# Nanobody mutations at the surface of a TfoX C-terminal domain

The binder, a 116-residue nanobody (VHH), covered a patch of helices and loops on a TfoX C-terminal domain-containing protein from Alphaproteobacteria. This surface combined the start of a helix near the N-terminus, a group of aliphatic and aromatic side chains, and several lysines and arginines.

Target sequence: MPSPVSTIRNLGPAMEAAFARVDINSAEELRDLGADAAYARLLENGQRPHFIGYYVIVMGLQGRPWNDCKGEEKKALRKRFDALKAAHMDVGLSELEKILDEIGVRR

Starting nanobody: EVKLVESGGGLVQPGGSLRLSCAASGSISGLYSMGWYRQTPGKQRDLVADIDNDGDIYYGDSVKGRFTISRDNTKNTVYLQMNSLKPEDTAVYYCYGLDPDMEEYWGQGTQVTVSS

Folding the sequences together gives this model.
Amino acid sequence: MPSPVSTIRNLGPAMEAAFARVDINSAEELRDLGADAAYARLLENGQRPHFIGYYVIVMGLQGRPWNDCKGEEKKALRKRFDALKAAHMDVGLSELEKILDEIGVRR
Amino acid sequence: EVKLVESGGGLVQPGGSLRLSCAASGSISGLYSMGWYRQTPGKQRDLVADIDNDGDIYYGDSVKGRFTISRDNTKNTVYLQMNSLKPEDTAVYYCYGLDPDMEEYWGQGTQVTVSS
């Protein structure tokens, strides 16, 4: 039987609901995708990016508590997180914002 | 239930300063992070500053060097010192917090206006 996303360490019902909105409905699916691909789906669906929300997934998939994420490992994950935002955050949400910018509604 | 209460907004001349505060209350035992976003009409909320439970601080690019986030000894209250204010800093400033389940909590917002 597929396990709920919330069986992964660090992840609770709110993260499970967020992943369900992007058709990630089991811990097995999330493990198969990996943290970066899964988080990219969240960003493309309009999830507000939070660095700690990203690295709790990375740590959870490793079976580690989120607060093990410190020092150089945390800095490296920050770079990965920033890259994910740059590559994926504007895909879905930017379509509307591009239209608004083109017609001069925003600065 | 978690409540976030901002204060300190207002009208200020370019080059001026303001200090915002945000107190978290209610049924929280601790937040993973607290911080500030700001929003102008028709745009999404933009990160201004975030401080996490390790004390690591992250700023939006447009405010680095001008704004300082800090947390007091209670860890449930954060401050945003805003110096060298520019007209483009005009926005509604929202305090936010994240709980252990990554739920977002938002204040009501406080208007900051930097007059031309």

All structures and binding changes were computed rather than measured, reflecting how a predictive model rated each variant's interface. Residues are numbered sequentially along each chain, not by an antibody scheme.

In the starting model, the binder's CDR1 lay against target Ile52 and Trp66, while CDR2 faced target Lys70, Lys74 and Arg78. CDR3 stretched from target Gly12, Ala14 and Met15 to target Arg48 and His50. Each round applied mutations to the running best nanobody, initially the starting design.

## 1. Met102→Trp

For the Met102→Trp variant, the predicted strength of binding shrank. Tryptophan kept this CDR3 position's contacts with target Met15, Ile52 and Gly53 and added Val56, but binder Glu104 no longer rested against target Arg48. The rigid ring may have disturbed the loop where flexible methionine fitted. Methionine was retained.

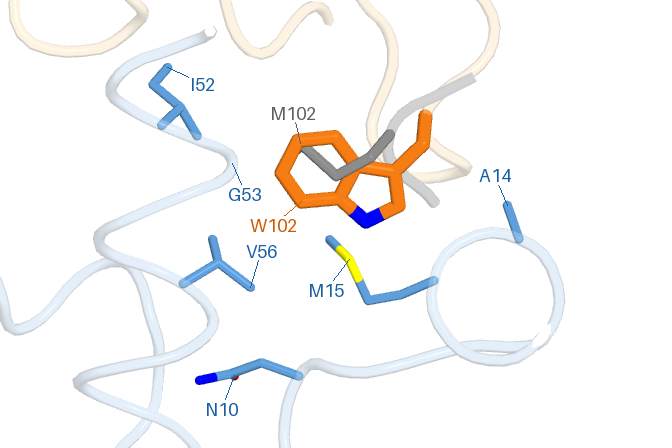
Met102→Trp, with the old side chain in gray, the new one in orange and target residues, including Met15, Ile52, Gly53 and Val56, in blue. In every panel, a dashed line is a polar contact in that particular model; the text follows the consensus of the predictions, so the two can differ.

## 2. Asp101→Glu

Against the running best, Asp101→Glu was predicted to be about equivalent. In CDR3, aspartate had nestled against target Gly12 and Ala14 and hydrogen-bonded to their backbone, whereas glutamate only grazed that stretch. The conserved negative charge, which generally suits the start of a helix, may have made the looser fit tolerable. The mutation was not kept.

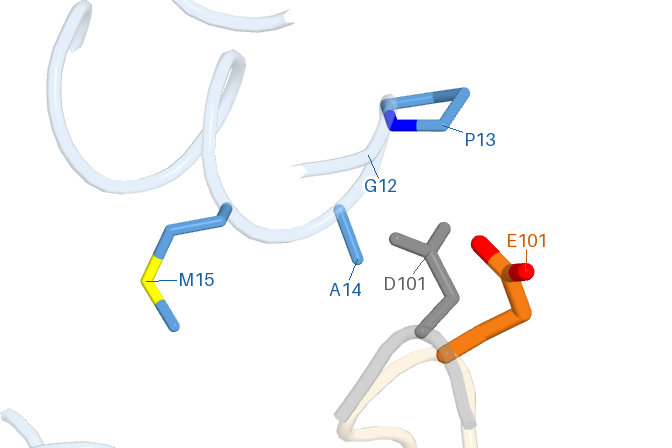
Asp101→Glu beside target Gly12, Pro13, Ala14 and Met15.

## 3. Tyr32→Phe + Asp52→Ala + Asp101→Leu

Tyr32→Phe + Asp52→Ala + Asp101→Leu greatly weakened predicted binding and was discarded. The mutations removed polar groups from every CDR: the hydroxyl bonded to target Trp66, a carboxylate paired with target Lys74, and the carboxylate bonded to the target backbone at Gly12 and Ala14. The variant could not be placed reliably, so its contacts were unknown, and no single mutation could be blamed.

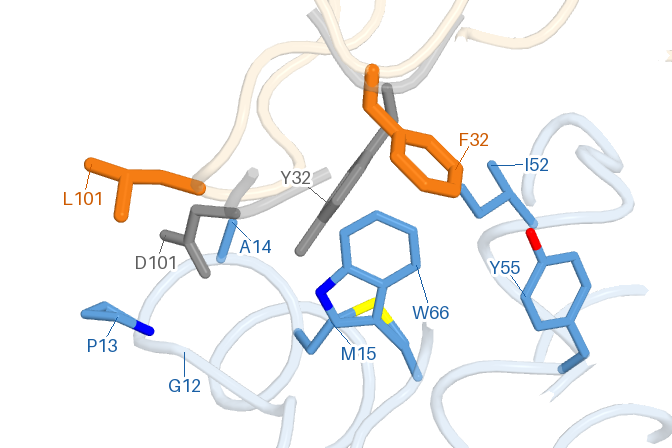
Tyr32→Phe and Asp101→Leu, laid onto the earlier design's pose, with target Gly12, Ala14, Ile52 and Trp66.

## 4. Tyr58→Arg + Asp101→Leu + Glu104→Lys

Under Tyr58→Arg + Asp101→Leu + Glu104→Lys, the modelled interface became far weaker, with no dependable binding orientation. Binder Tyr58 in CDR2 had leaned on target Phe51 and Arg78, and Glu104 in CDR3 had a salt bridge to target Arg48 and a hydrogen bond to target His50. Positive charges near those arginines plausibly caused repulsion, although the loss of binder Asp101's backbone bonds may also have contributed. The starting design remained the running best.

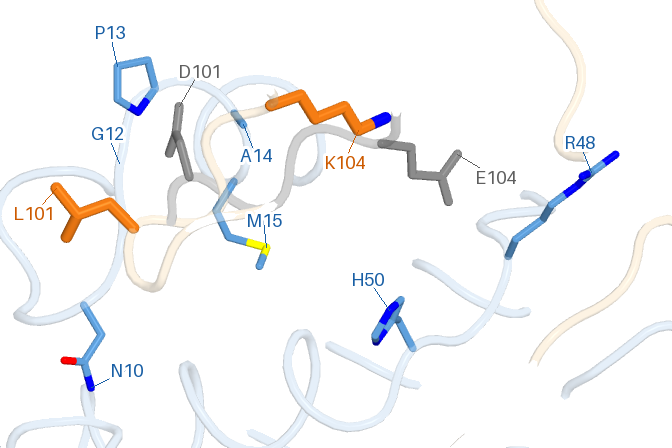
Asp101→Leu and Glu104→Lys with target Gly12, Ala14, Arg48 and His50.

## 5. Ser33→Ala

According to the prediction, the Ser33→Ala variant bound about as well as the running best. This CDR1 serine had only brushed target Ile52, and alanine made no consistent contact, suggesting that the hydroxyl contributed little. Serine stayed.

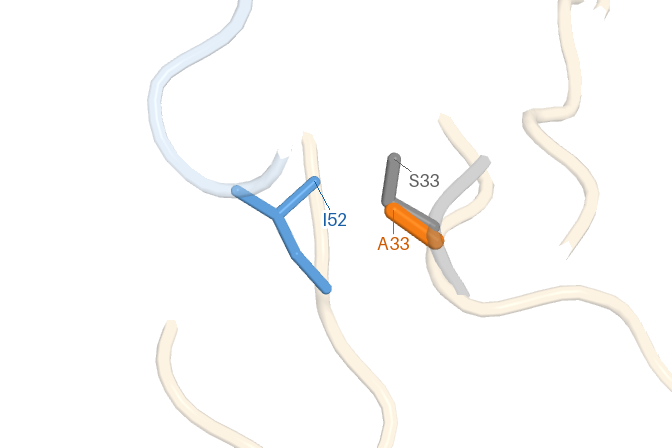
Ser33→Ala near target Ile52.

## 6. Leu98→Val

Applied to this binder, Leu98→Val was predicted to benefit binding, and it entered the running best. Both side chains sat against target His50 from CDR3, and the contact changes lay elsewhere. Binder Pro100 gained contact with target Trp66, and binder Tyr32 switched its hydrogen bonding from target Trp66 to Tyr55 and Lys74. Binder Asn53 and Met102 drew away from target Trp66 and Ile52, respectively. The shorter, β-branched valine may have let the loops settle more favorably.

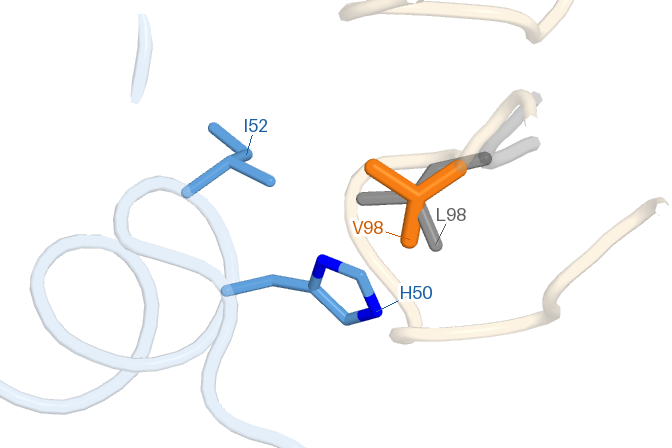
Leu98→Val with target His50 and Ile52.

## 7. Tyr32→His + Ser33→Val + Tyr58→Trp

For the Tyr32→His + Ser33→Val + Tyr58→Trp variant, computed binding strength fell sharply. Histidine still met target Ile52 and Trp66 but lacked tyrosine's hydrogen bonds, valine skimmed target Ile52, and tryptophan made only marginal contact with target Arg78. The binder shifted, losing among other contacts the salt bridge from its Asp54 to target Lys70 and a hydrogen bond from its Asp101 to the target Met15 backbone. The individual effects could not be separated, and none of the mutations was kept.

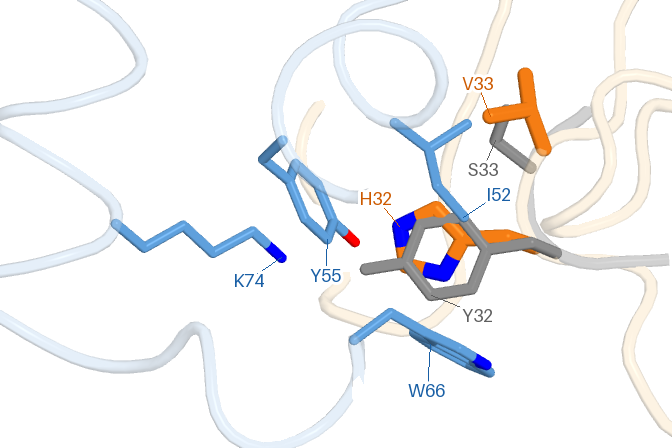
Tyr32→His and Ser33→Val with target Ile52, Tyr55, Trp66 and Lys74.

## 8. Tyr32→Gln

Compared with the running best, Tyr32→Gln gave stronger predicted binding and was carried forward. Glutamine preserved the packing against target Ile52 and Trp66 while giving up the hydrogen bonds to target Tyr55 and Lys74. The contacts did not explain the gain, but they suggested that those bonds were dispensable.

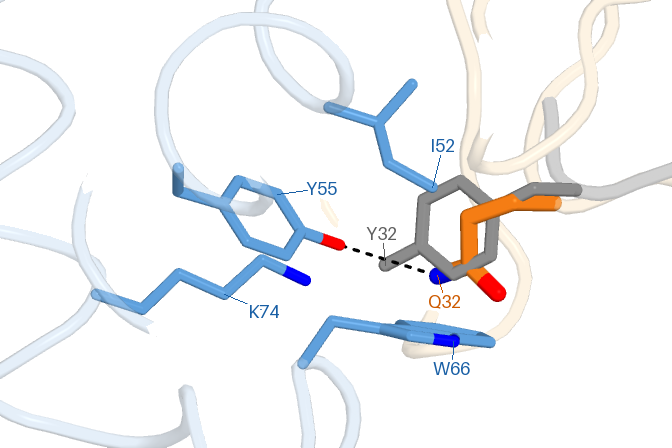
Tyr32→Gln with target Ile52, Tyr55, Trp66 and Lys74.

## 9. Tyr58→Glu

Tyr58→Glu left predicted binding essentially unchanged. Glutamate stayed against target Arg78 and formed salt bridges with it and with target Lys85, but it also approached the negatively charged target Asp82. That repulsion, along with the cost of stripping water from charged groups, may have offset the attraction. The running best kept tyrosine.

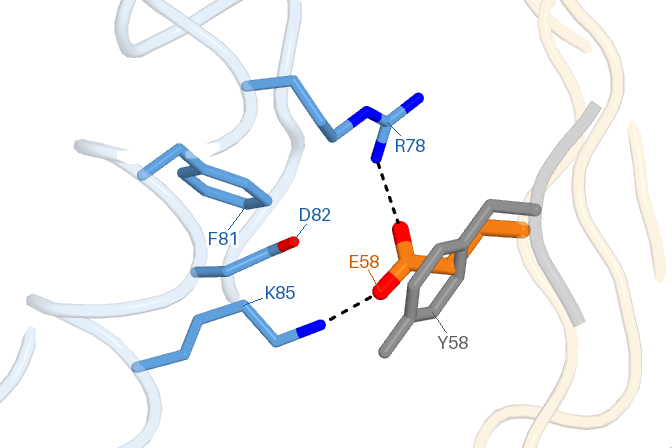
Tyr58→Glu with target Arg78, Phe81, Asp82 and Lys85.

## 10. Pro100→Met

Under Pro100→Met, the computed interface became weaker. Proline had fitted against target Ile52 and Trp66; methionine kept Trp66 but exchanged Ile52 for target Asn10, while binder Tyr58 picked up target Phe51. Losing the Ile52 contact, or proline's restraint on the CDR3 backbone, could account for the decline. Proline was retained.

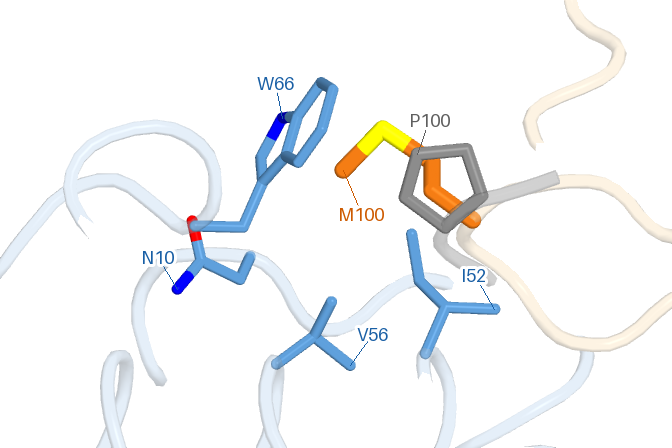
Pro100→Met with target Asn10, Ile52, Val56 and Trp66.

## 11. Asp56→Gly + Tyr96→Leu + Asp101→Leu

According to the prediction, the Asp56→Gly + Tyr96→Leu + Asp101→Leu variant bound far worse than the running best. It lacked a CDR2 carboxylate that had paired with target Lys74, a CDR3 ring that had lain against target His50, and the carboxylate bonded to the target backbone at Gly12, Ala14 and Met15. The modelled complex was too uncertain to reveal replacement contacts or which loss mattered most, and the set was dropped.

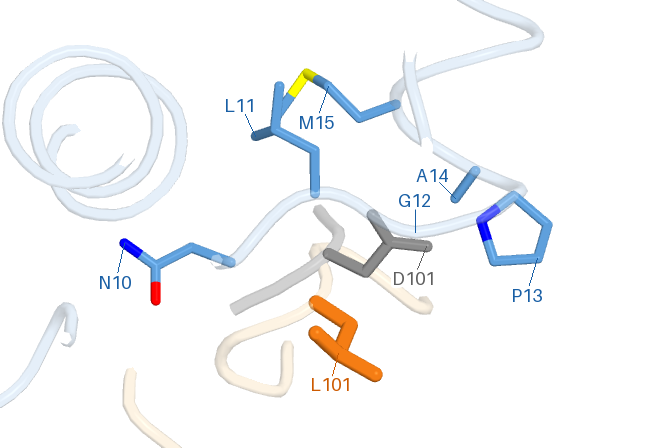
Asp101→Leu beside the target segment from Asn10 to Met15.

## 12. Gln32→Trp

Gln32→Trp was predicted to be neutral for binding. Like glutamine, tryptophan contacted target Ile52 and Trp66, and it added a hydrogen bond to target Tyr55. Binder Tyr58 also reached target Phe51. The site appeared to have room for a large ring without rewarding the extra contacts, and glutamine stayed in the running best.

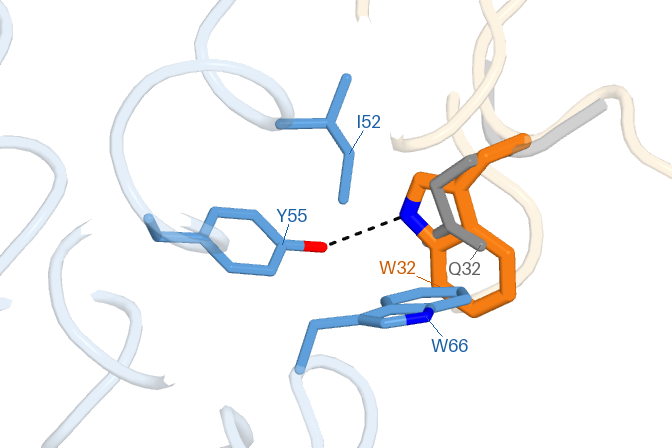
Gln32→Trp with target Ile52, Tyr55 and Trp66.

## 13. Leu31→Ile + Gln32→Trp + Tyr58→Glu

For the Leu31→Ile + Gln32→Trp + Tyr58→Glu variant, predicted binding strength grew, and all three mutations were adopted. CDR1 position 31 had no lasting target contact before or after. Binder Trp32 added contact with target Asn67 and a hydrogen bond to target Tyr55, while Glu58 again paired with target Arg78 and Lys85, near Asp82. Binder Asp54 and Asp56 also came to rest against target Lys70 and Lys74, respectively.

Trp32 and Glu58 had each been neutral alone. The gain could therefore have arisen from their combination, from an indirect effect of Ile31, or from both.

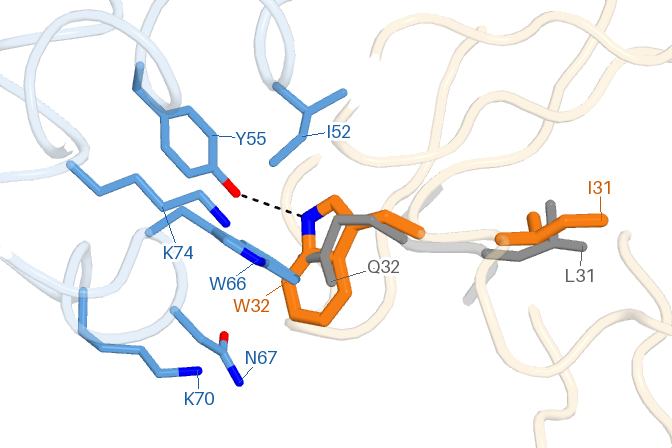
Gln32→Trp and Leu31→Ile with target Ile52, Tyr55, Trp66 and Asn67.

## 14. Glu58→Tyr + Asp101→Gly + Met102→Gly

Relative to the running best, Glu58→Tyr + Asp101→Gly + Met102→Gly gave weaker modelled binding and was set aside. Tyrosine lay against target Arg78 without glutamate's salt bridges. Binder Gly101 lost the hydrogen bonds to the target backbone, and Gly102 gave up methionine's contacts with target Met15, Gln47 and Gly53. Elsewhere, binder Val98 gained target Ile52, while Asp54 loosened against target Lys70. Any of the losses could have contributed.

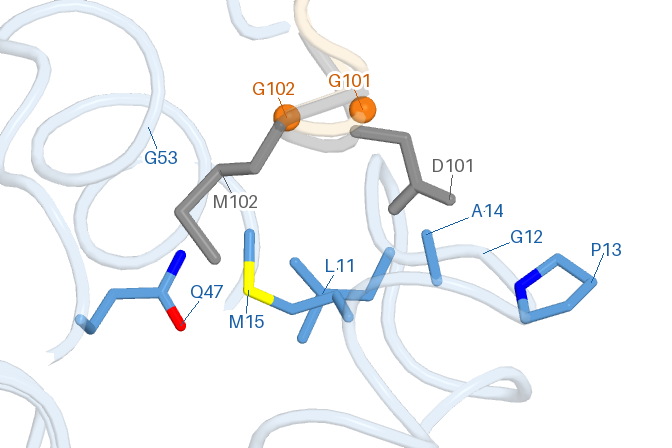
Asp101→Gly and Met102→Gly with target Gly12, Ala14, Met15, Gln47 and Gly53.

## 15. Asp99→Thr

Asp99→Thr strengthened predicted binding and joined the running best. Either side chain at this CDR3 position made only glancing contact with target Ile52, and binder Trp32 lost its contact with target Asn67, so the contacts offered no explanation. An effect on loop shape, or the removal of a charge near a hydrophobic residue, was possible.

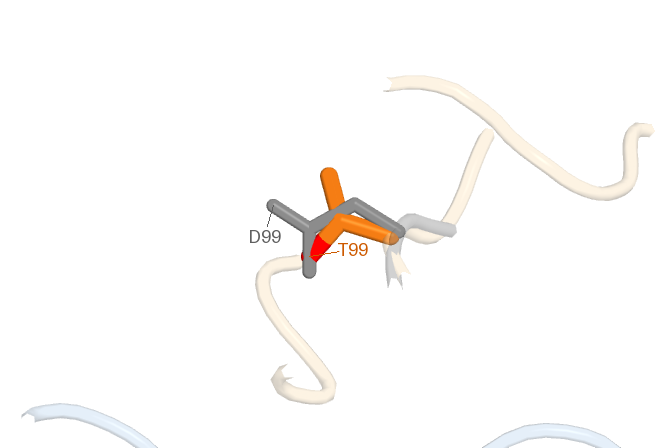
Asp99→Thr, with no target residue close enough to be drawn.

## 16. Asp52→Tyr

Under Asp52→Tyr, the predicted interface became much weaker. This CDR2 position traded its salt bridge with target Lys74 for packing against target His50 and Ile52. Binder Asp54 also lost its salt bridge to target Lys70, and binder Trp32 its hydrogen bond to target Tyr55. New contacts, including those from binder Asp50 and Met102 to target His50, apparently did not compensate for the disrupted charge pairing. Aspartate was retained.

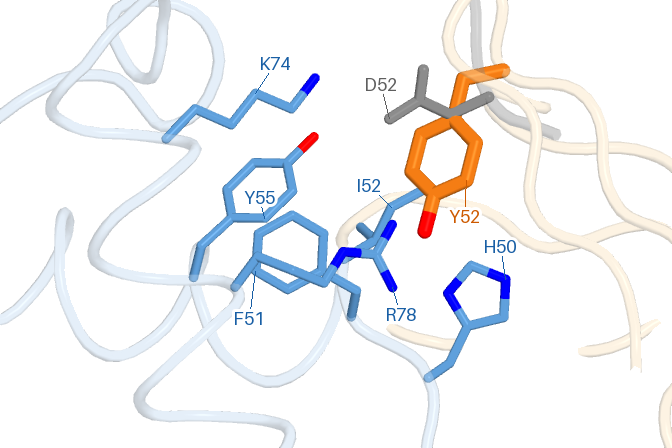
Asp52→Tyr with target His50, Ile52, Tyr55 and Lys74.

## 17. Asp101→Gly

According to the prediction, the Asp101→Gly variant bound worse than the running best, and it was not adopted. Aspartate had hydrogen-bonded to the backbone of target Gly12, Ala14 and Met15, whereas glycine scarcely reached the latter two. This isolated one mutation from round 14. Together with the tolerance of glutamate in round 2, it suggested that an acidic side chain suited the start of this target helix.

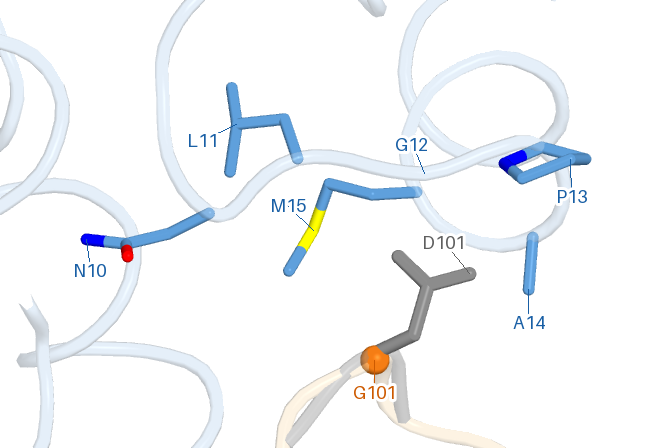
Asp101→Gly beside the target segment from Asn10 to Met15.

## The best design and the target's preferences

The best design overall came from round 15 and carried Leu31→Ile + Tyr32→Trp + Tyr58→Glu + Leu98→Val + Asp99→Thr. It was predicted to bind far better than the starting nanobody, with a confidently modelled interface.

Final nanobody: EVKLVESGGGLVQPGGSLRLSCAASGSISGIWSMGWYRQTPGKQRDLVADIDNDGDIEYGDSVKGRFTISRDNTKNTVYLQMNSLKPEDTAVYYCYGVTPDMEEYWGQGTQVTVSS

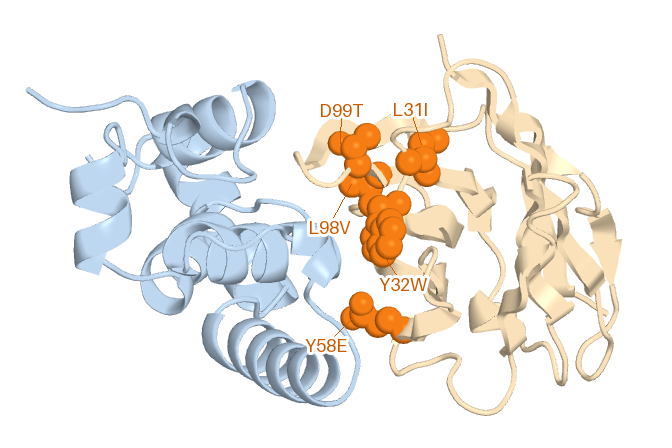
The final complex, with the target in pale blue, the binder in pale orange and the side chains that differ from the start as orange spheres.

The predictions favored acidic side chains facing the target's basic residues. Binder Asp52, Asp54 and Asp56 gathered around target Lys74, with Asp54 also reaching Lys70, and binder Glu104 paired with target Arg48. Binder Glu58 extended this pattern to target Arg78 and Lys85, although it brought no gain alone. An acid was also favored at binder position 101, against the target backbone from Gly12 to Met15.

Between these polar sites, fit appeared to matter more than size. The predictions preferred binder Val98 to leucine against target His50, Pro100 to methionine against target Ile52 and Trp66, and Met102 to tryptophan against target Met15. At binder position 32, glutamine outperformed tyrosine and tryptophan matched glutamine, while threonine was preferred to aspartate at 99 despite little contact. Binder Tyr96 on target His50, and framework Tyr37 and Trp106 on target Arg48, completed the interface but were not tested individually.

The predictions argued against a bulky aromatic residue at binder position 52 or 102, and against removing the acid at 101. Combinations that stripped several polar contacts, or placed positive charges opposite the target's arginines, were strongly disfavored, although each of those also changed other parts of the interface.